A leucine sits in a loop just past a helix of our target, a phage integrase central domain-containing protein from Sphingomonas. Around it, aromatic side chains mix with lysines and arginines, facing a helical minibinder of 92 residues. The structures here are computed, and every change in binding is a prediction, not a measurement.

Target: MKAELAAKTTYGLVAEEYIQKKEREGRLPATIKKSRWFLELPGGIANRPIALVTPHELLDVLKRVKRRGYHETALRLRSFAGRAFRYGFATLRTERNSADILRVSLTAPKLKHHAAII

Starting binder: MSEEELRRMIAEGRRLAADALREVADDPDIARLVRFFDNLREDNLTLERVDENRRILRRYLRRNRGDVEKYKGLAYLYVDFAEYLDEAAEEQ

Predicted starting complex, target first:
Amino acid sequence: MKAELAAKTTYGLVAEEYIQKKEREGRLPATIKKSRWFLELPGGIANRPIALVTPHELLDVLKRVKRRGYHETALRLRSFAGRAFRYGFATLRTERNSADILRVSLTAPKLKHHAAII
Amino acid sequence: MSEEELRRMIAEGRRLAADALREVADDPDIARLVRFFDNLREDNLTLERVDENRRILRRYLRRNRGDVEKYKGLAYLYVDFAEYLDEAAEEQ
């Protein structure tokens, strides 16, 4: 019987592991404090299996933060979440389909199209 | 992030990959990681190259799941390189 523990790895577990690495490196406490606050946010993604968190689910949580007037905080949390998903992907906590979460641009407008012209 | 910090990250990657090669001799993915960091410079770092390095690491770890904890340092560097590039793009 194979253990299915990988499907139970939450966003919070992966993000906390990355936060602890940054703490050991002496990273800025304010950034770490914001990241931990996000993990404790009611209705957040911390308890969601990281492989199941969609870009829309992440954006919905971030929109709630923005609607409360915390625009700069939402921007930084989006950047942090991207780092946590990249780490989770690199360490086999998410599958190839979750790589679409890593493609959500945290820094640029959404759309780039090439029109095919003959 | 500064060019000095980028140089330190590149040097750390070379060190970690070389350590892995000493432990896992003749593994083709580890050899590719070593070549990646040996050829990496400040002027050829791109998201595409960083993503290739990530894919090589994942391929190795899929065959060697017991090594995930041992080689977390390489995964952290992937994240740090990607962050550096995202910040650089925002400043244009």

That leucine is the target's Leu92. The binder's third helix lies against it and nearby Phe89, while the fourth runs past the target's Tyr18, Tyr87 and several positive charges. Each trial makes replacements in the parent, the best design so far.

The first trial, V79Y, brings a large predicted loss. The binder's Val79 nestles among the target's Tyr18, Arg83, Arg86 and Tyr87, and with tyrosine there the model finds no reliable binding arrangement. The ring is probably too big for the space.

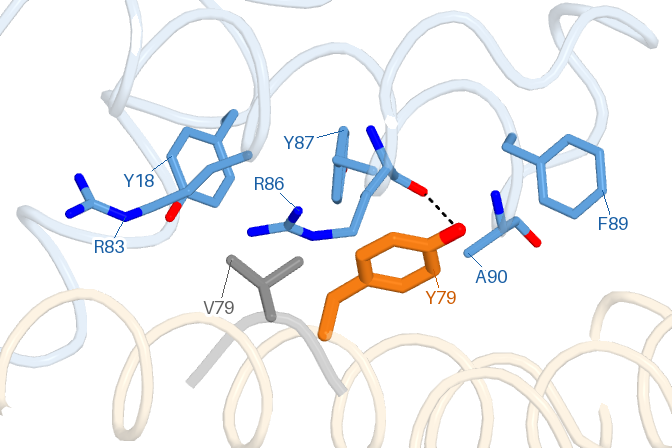
V79Y by the target's Tyr18, Arg83, Arg86 and Tyr87, with the old side chain gray, the new one orange and target residues blue. Here and below, any dashes link polar atoms that lie close in one sampled model; the description keeps to bonds found in a majority of the models.

With R54A, computed binding goes up. Alanine only grazes the target's Phe89, where arginine rested, but the binder's Asp51 gains a salt bridge to the target's Arg86, which the binder's Asp86 lets go. The binder's Asp80 also gains a hydrogen bond to the target's Tyr18. Removing a long cation may ease the approach to this positive surface. This becomes the parent.

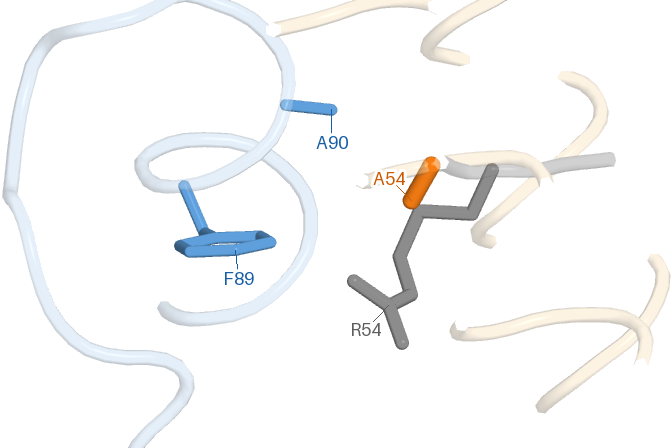
R54A beside the target's Phe89 and Ala90.

L61A/D86H leaves predicted affinity about level, and the parent stays. Alanine still reaches the target's Leu92, while histidine trades a salt bridge to the target's Arg103 for hydrogen bonds to Arg86 and Arg103.

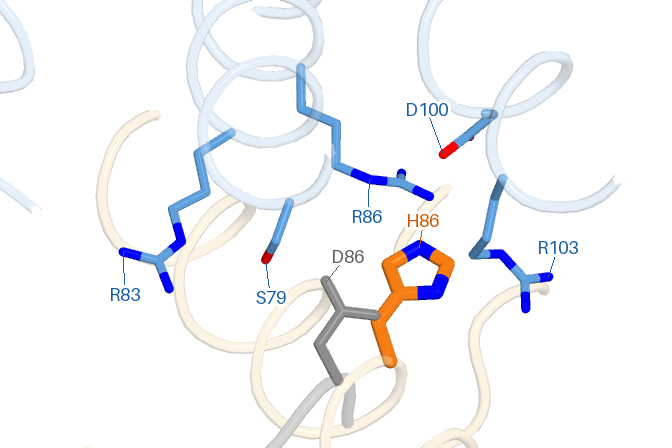
D86H near the target's Arg83, Arg86 and Arg103.

Y78W is predicted to be harmful. The binder's Tyr78 lies against the target's Arg86 and Ala90 and hydrogen bonds to that arginine. Tryptophan holds none of these contacts, perhaps because its wider ring cannot settle in the same spot.

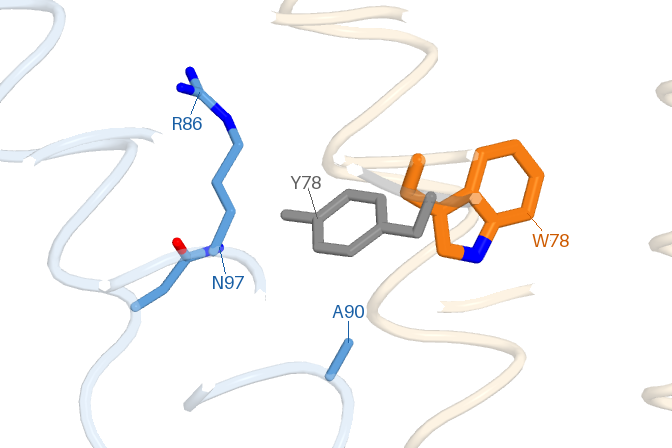
Y78W with the target's Arg86, Ala90 and Asn97.

D80R/E83Q/D86L makes no real difference to computed binding and is not kept. Removing the binder's acids costs salt bridges to the target's Lys21, Lys22, Arg83 and Arg103. New packing may compensate, including the binder's Ala75 against the target's Ala90.

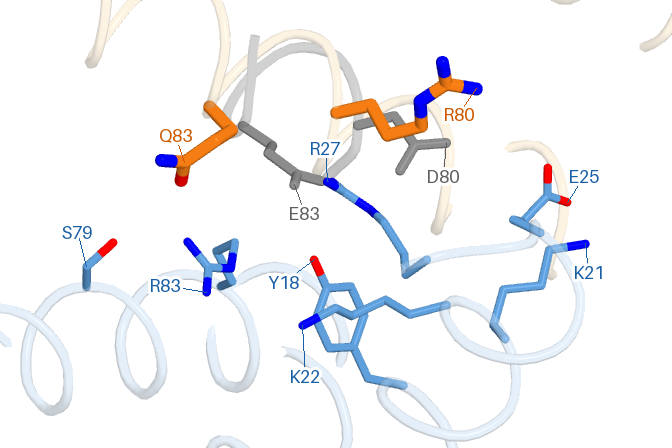
D80R/E83Q facing the target's Tyr18, Lys21, Lys22 and Arg83.

A89T is predicted to be harmless but no help, so the parent stands. Neither side chain makes lasting contact with the target.

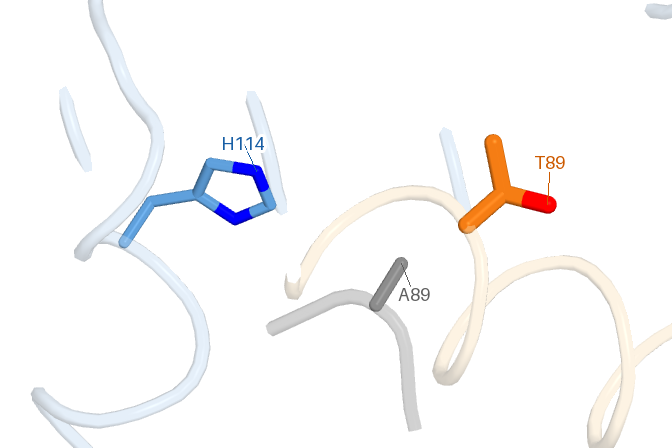
A89T and the target's His114.

Predicted affinity increases with R58H/G66E. Like the arginine, His58 lies against the target's Phe89 and Leu92 and hydrogen bonds to the Phe89 backbone. It gives up the target's Ala90 and Thr94, and meets Glu95 with a hydrogen bond in place of a salt bridge. The binder's Glu66 stays clear of the target, while its Val68 and Ala75 gain packing, suggesting a snugger fit. Both replacements carry forward.

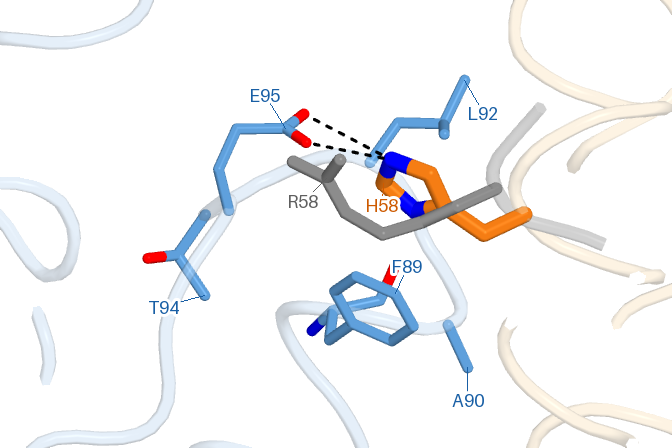
R58H among the target's Phe89, Ala90, Leu92, Thr94 and Glu95.

H58E/Y78S/D80E is less likely to bind, by the model. The binder's Glu58 keeps the packing but loses the hydrogen bonds, Ser78 falls short of the target's Arg86 and Ala90, and Glu80 drops a salt bridge to the target's Lys21 while staying near the like-charged Glu25. Any of these could contribute.

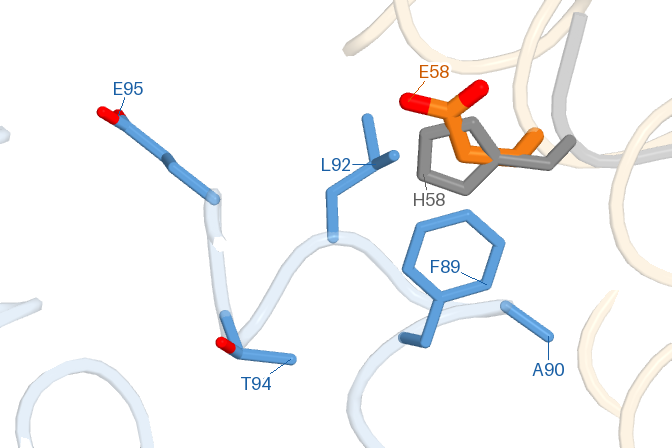
H58E among the target's Phe89, Leu92 and Glu95.

With D80Y, computed binding goes down sharply. The replacement removes the acid that pairs with the target's Lys21, and the model can no longer place the binder with confidence. That leaves no new contacts to explain the size of the drop.

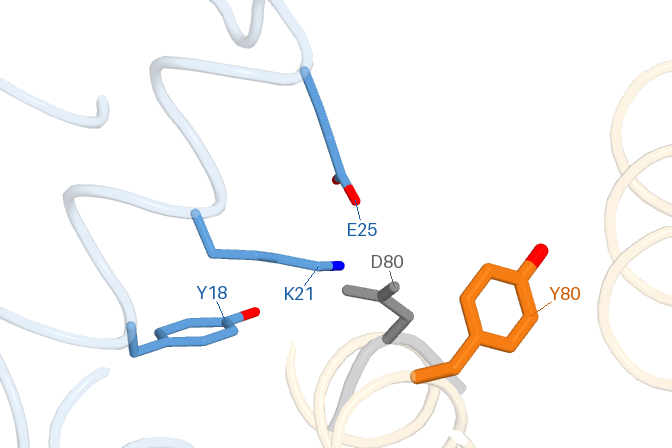
D80Y laid onto the earlier design's pose, by the target's Tyr18, Lys21 and Glu25.

R55W/E87K gives a predicted loss. Tryptophan leans on the target's Phe89 as arginine did, but lysine cannot keep the binder's salt bridge to the target's Arg27. The link from the binder's Glu90 to the target's Arg76 also disappears.

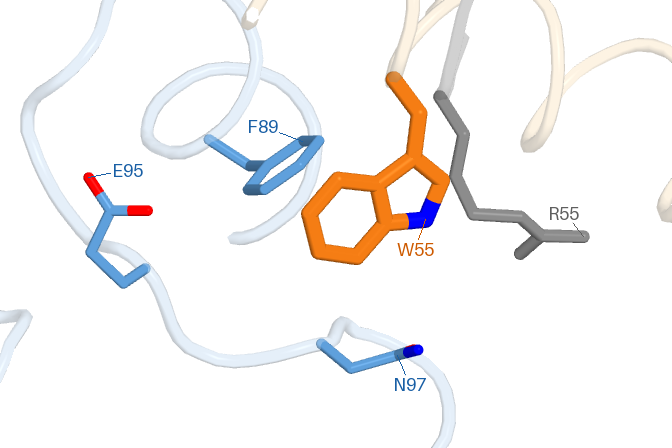
R55W near the target's Phe89, Glu95 and Asn97.

Predicted affinity decreases with R55D. Aspartate also touches the target's Phe89, yet the binder's Glu90 again loses its salt bridge, and its Glu83 loses a hydrogen bond to the target's Tyr18. Position 55 may influence how the whole binder sits.

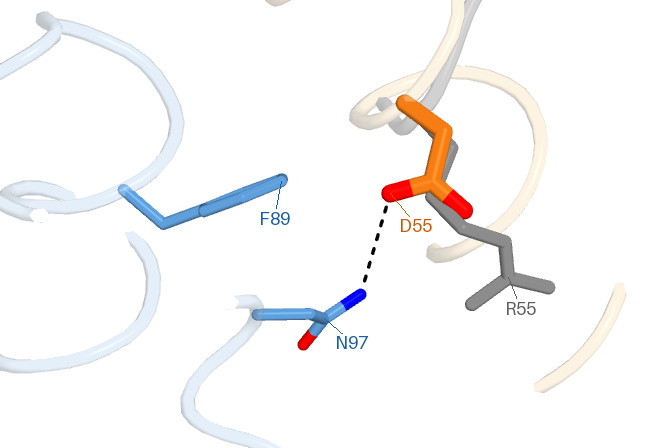
R55D beside the target's Phe89 and Asn97.

D51S/A82L/E90K is predicted to be very harmful. Salt bridges to the target's Arg86 and Arg76 vanish with the binder's acids. The new Leu82 presses against Arg86, and the binder's Tyr78 loses its packing, so lost charge pairing and crowding are both plausible causes.

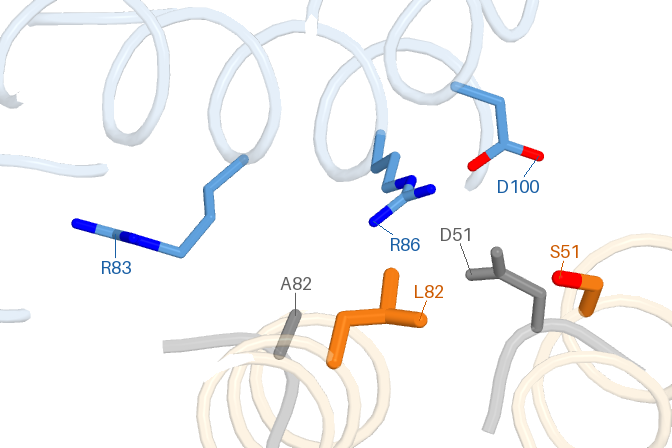
D51S/A82L around the target's Arg83, Arg86 and Asp100.

Computed binding goes down with Y76Q. The binder's tyrosine spans the target's Lys21 and Tyr87, whereas glutamine keeps only Lys21. A broad ring seems to cover this surface better than a slim polar chain.

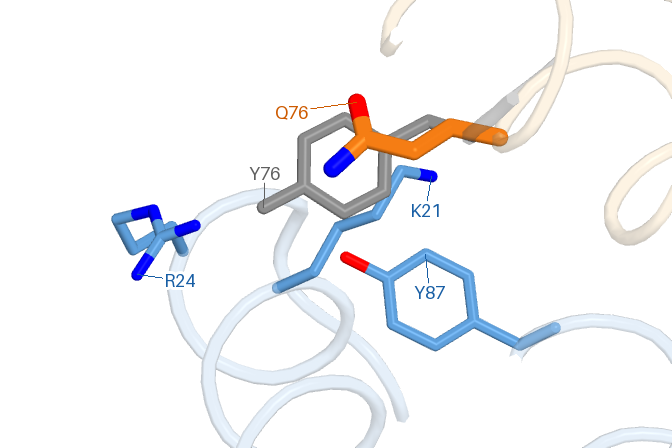
Y76Q with the target's Lys21, Arg24 and Tyr87.

H58R brings a predicted loss. Arginine recovers its contacts with the target's Ala90 and Thr94 and its salt bridge to Glu95, but the binder's Ala75 parts from the target's Ala90, and its Asp86 from the target's Arg83. With Glu66 unchanged, this isolates histidine as the favored residue: extra local contacts can come at a cost elsewhere.

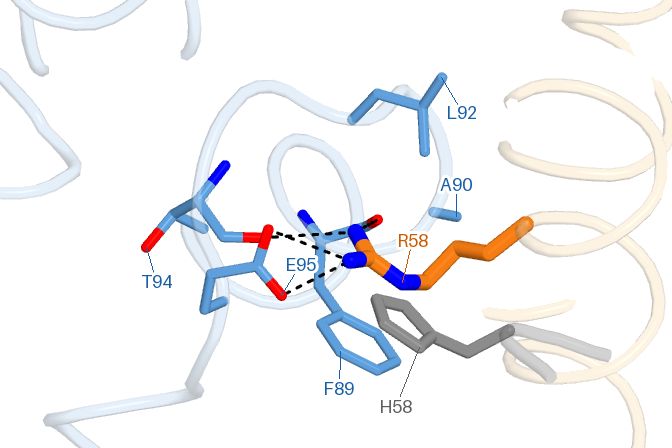
H58R among the target's Phe89, Ala90, Leu92, Thr94 and Glu95.

R41D/Y71F/D80Y is more likely to bind, by the model, and becomes the parent. None of the new side chains holds on to the target, and position 80 gives up its salt bridge to the target's Lys21 along with its unfavorable closeness to Glu25. The binder's Tyr76 shifts from the target's Tyr87 toward Lys22 and Glu25, and its Lys72 packs against the target's Glu17. Since D80Y alone gave a large predicted loss, its effect apparently depends on one or both companions, though the contacts do not show why.

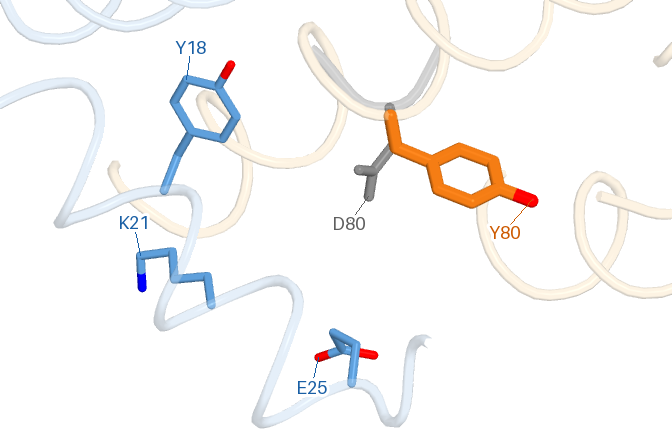
D80Y near the target's Tyr18, Lys21 and Glu25.

Predicted affinity decreases steeply with L61V/R62Y. Both new residues still touch the target's Leu92, but the binder's His58 loses its hydrogen bond to the target's Glu95, and its Lys72 and Ala75 lose packing. Reshaping the cradle around the leucine may unsettle the fit.

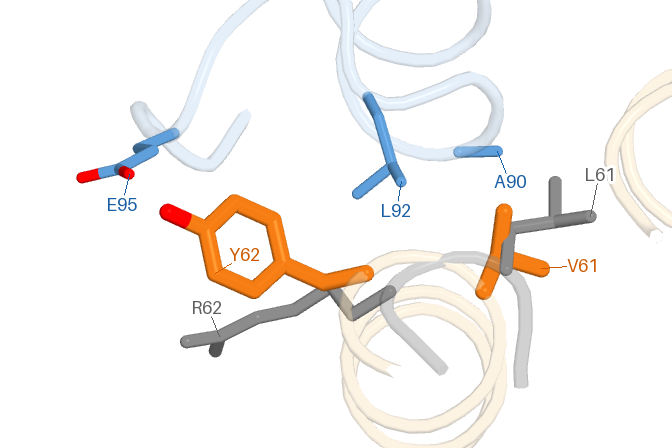
L61V/R62Y by the target's Ala90, Leu92 and Glu95.

R65M/V79A/E83D produces a large predicted loss, with no dependable complex. In the parent, Arg65 rests on the target's Lys2 and Leu92, Val79 fills its aromatic niche, and Glu83 pairs with the target's Lys22 and Arg27. Shorter side chains may not reach these partners, but the effects cannot be separated.

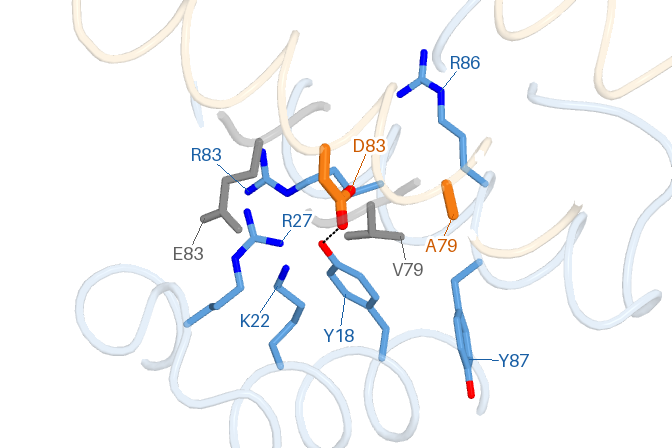
V79A/E83D among the target's Tyr18, Lys22, Arg27, Arg83 and Tyr87.

E5D/M9I/Y78F is predicted to be harmful. The binder's Glu5 and Met9 only brush the target's Arg27 and Glu25, and their replacements lose even that. Phe78 slips off the target's Ala90, hinting that the tyrosine hydroxyl helps position the ring, although it is not tested alone.

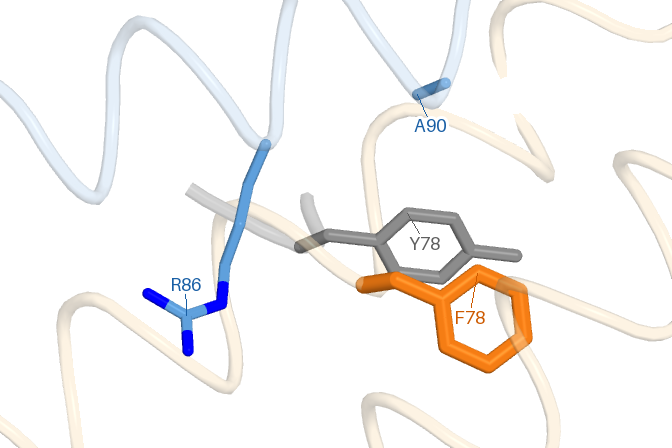
Y78F beside the target's Arg86 and Ala90.

The best design overall carries R41D/R54A/R58H/G66E/Y71F/D80Y. It shows a large predicted gain over the start, and its interface is modelled with confidence.

Final binder: MSEEELRRMIAEGRRLAADALREVADDPDIARLVRFFDNLDEDNLTLERVDENARILHRYLRRNREDVEKFKGLAYLYVYFAEYLDEAAEEQ

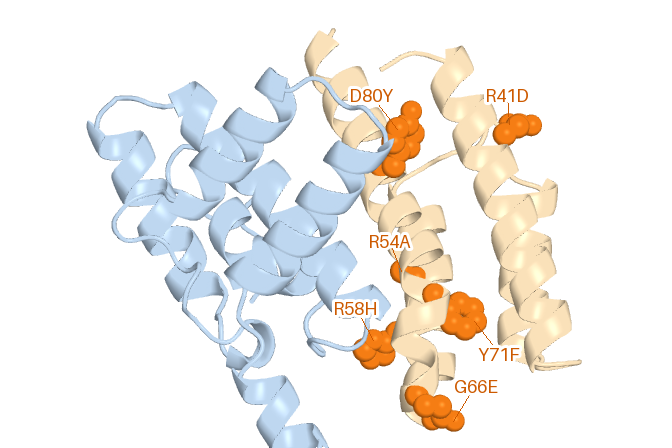
The final complex, with the target pale blue, the binder pale orange and side chains that differ from the start as orange spheres.

The predictions favor a close fit around the target's Phe89 and Leu92. On the binder, that means histidine at 58 for packing and hydrogen bonds, a small residue at 54, arginine at 55, and Leu61, Arg62, Arg65 and Val68 around the leucine. Along the fourth helix, they favor a compact valine at 79 against the target's Tyr18 and Tyr87, flanked by tyrosines at 76 and 78.

Acids at binder positions 51, 83 and 86 suit the target's positive charges, as Lys72 suits its Glu17, though some salt bridges can be traded away at no predicted cost. The model disfavors larger rings at 78 or 79, tyrosine at 80 without its companion replacements, and sets of changes that turn the acids at 87 or 90 into lysine.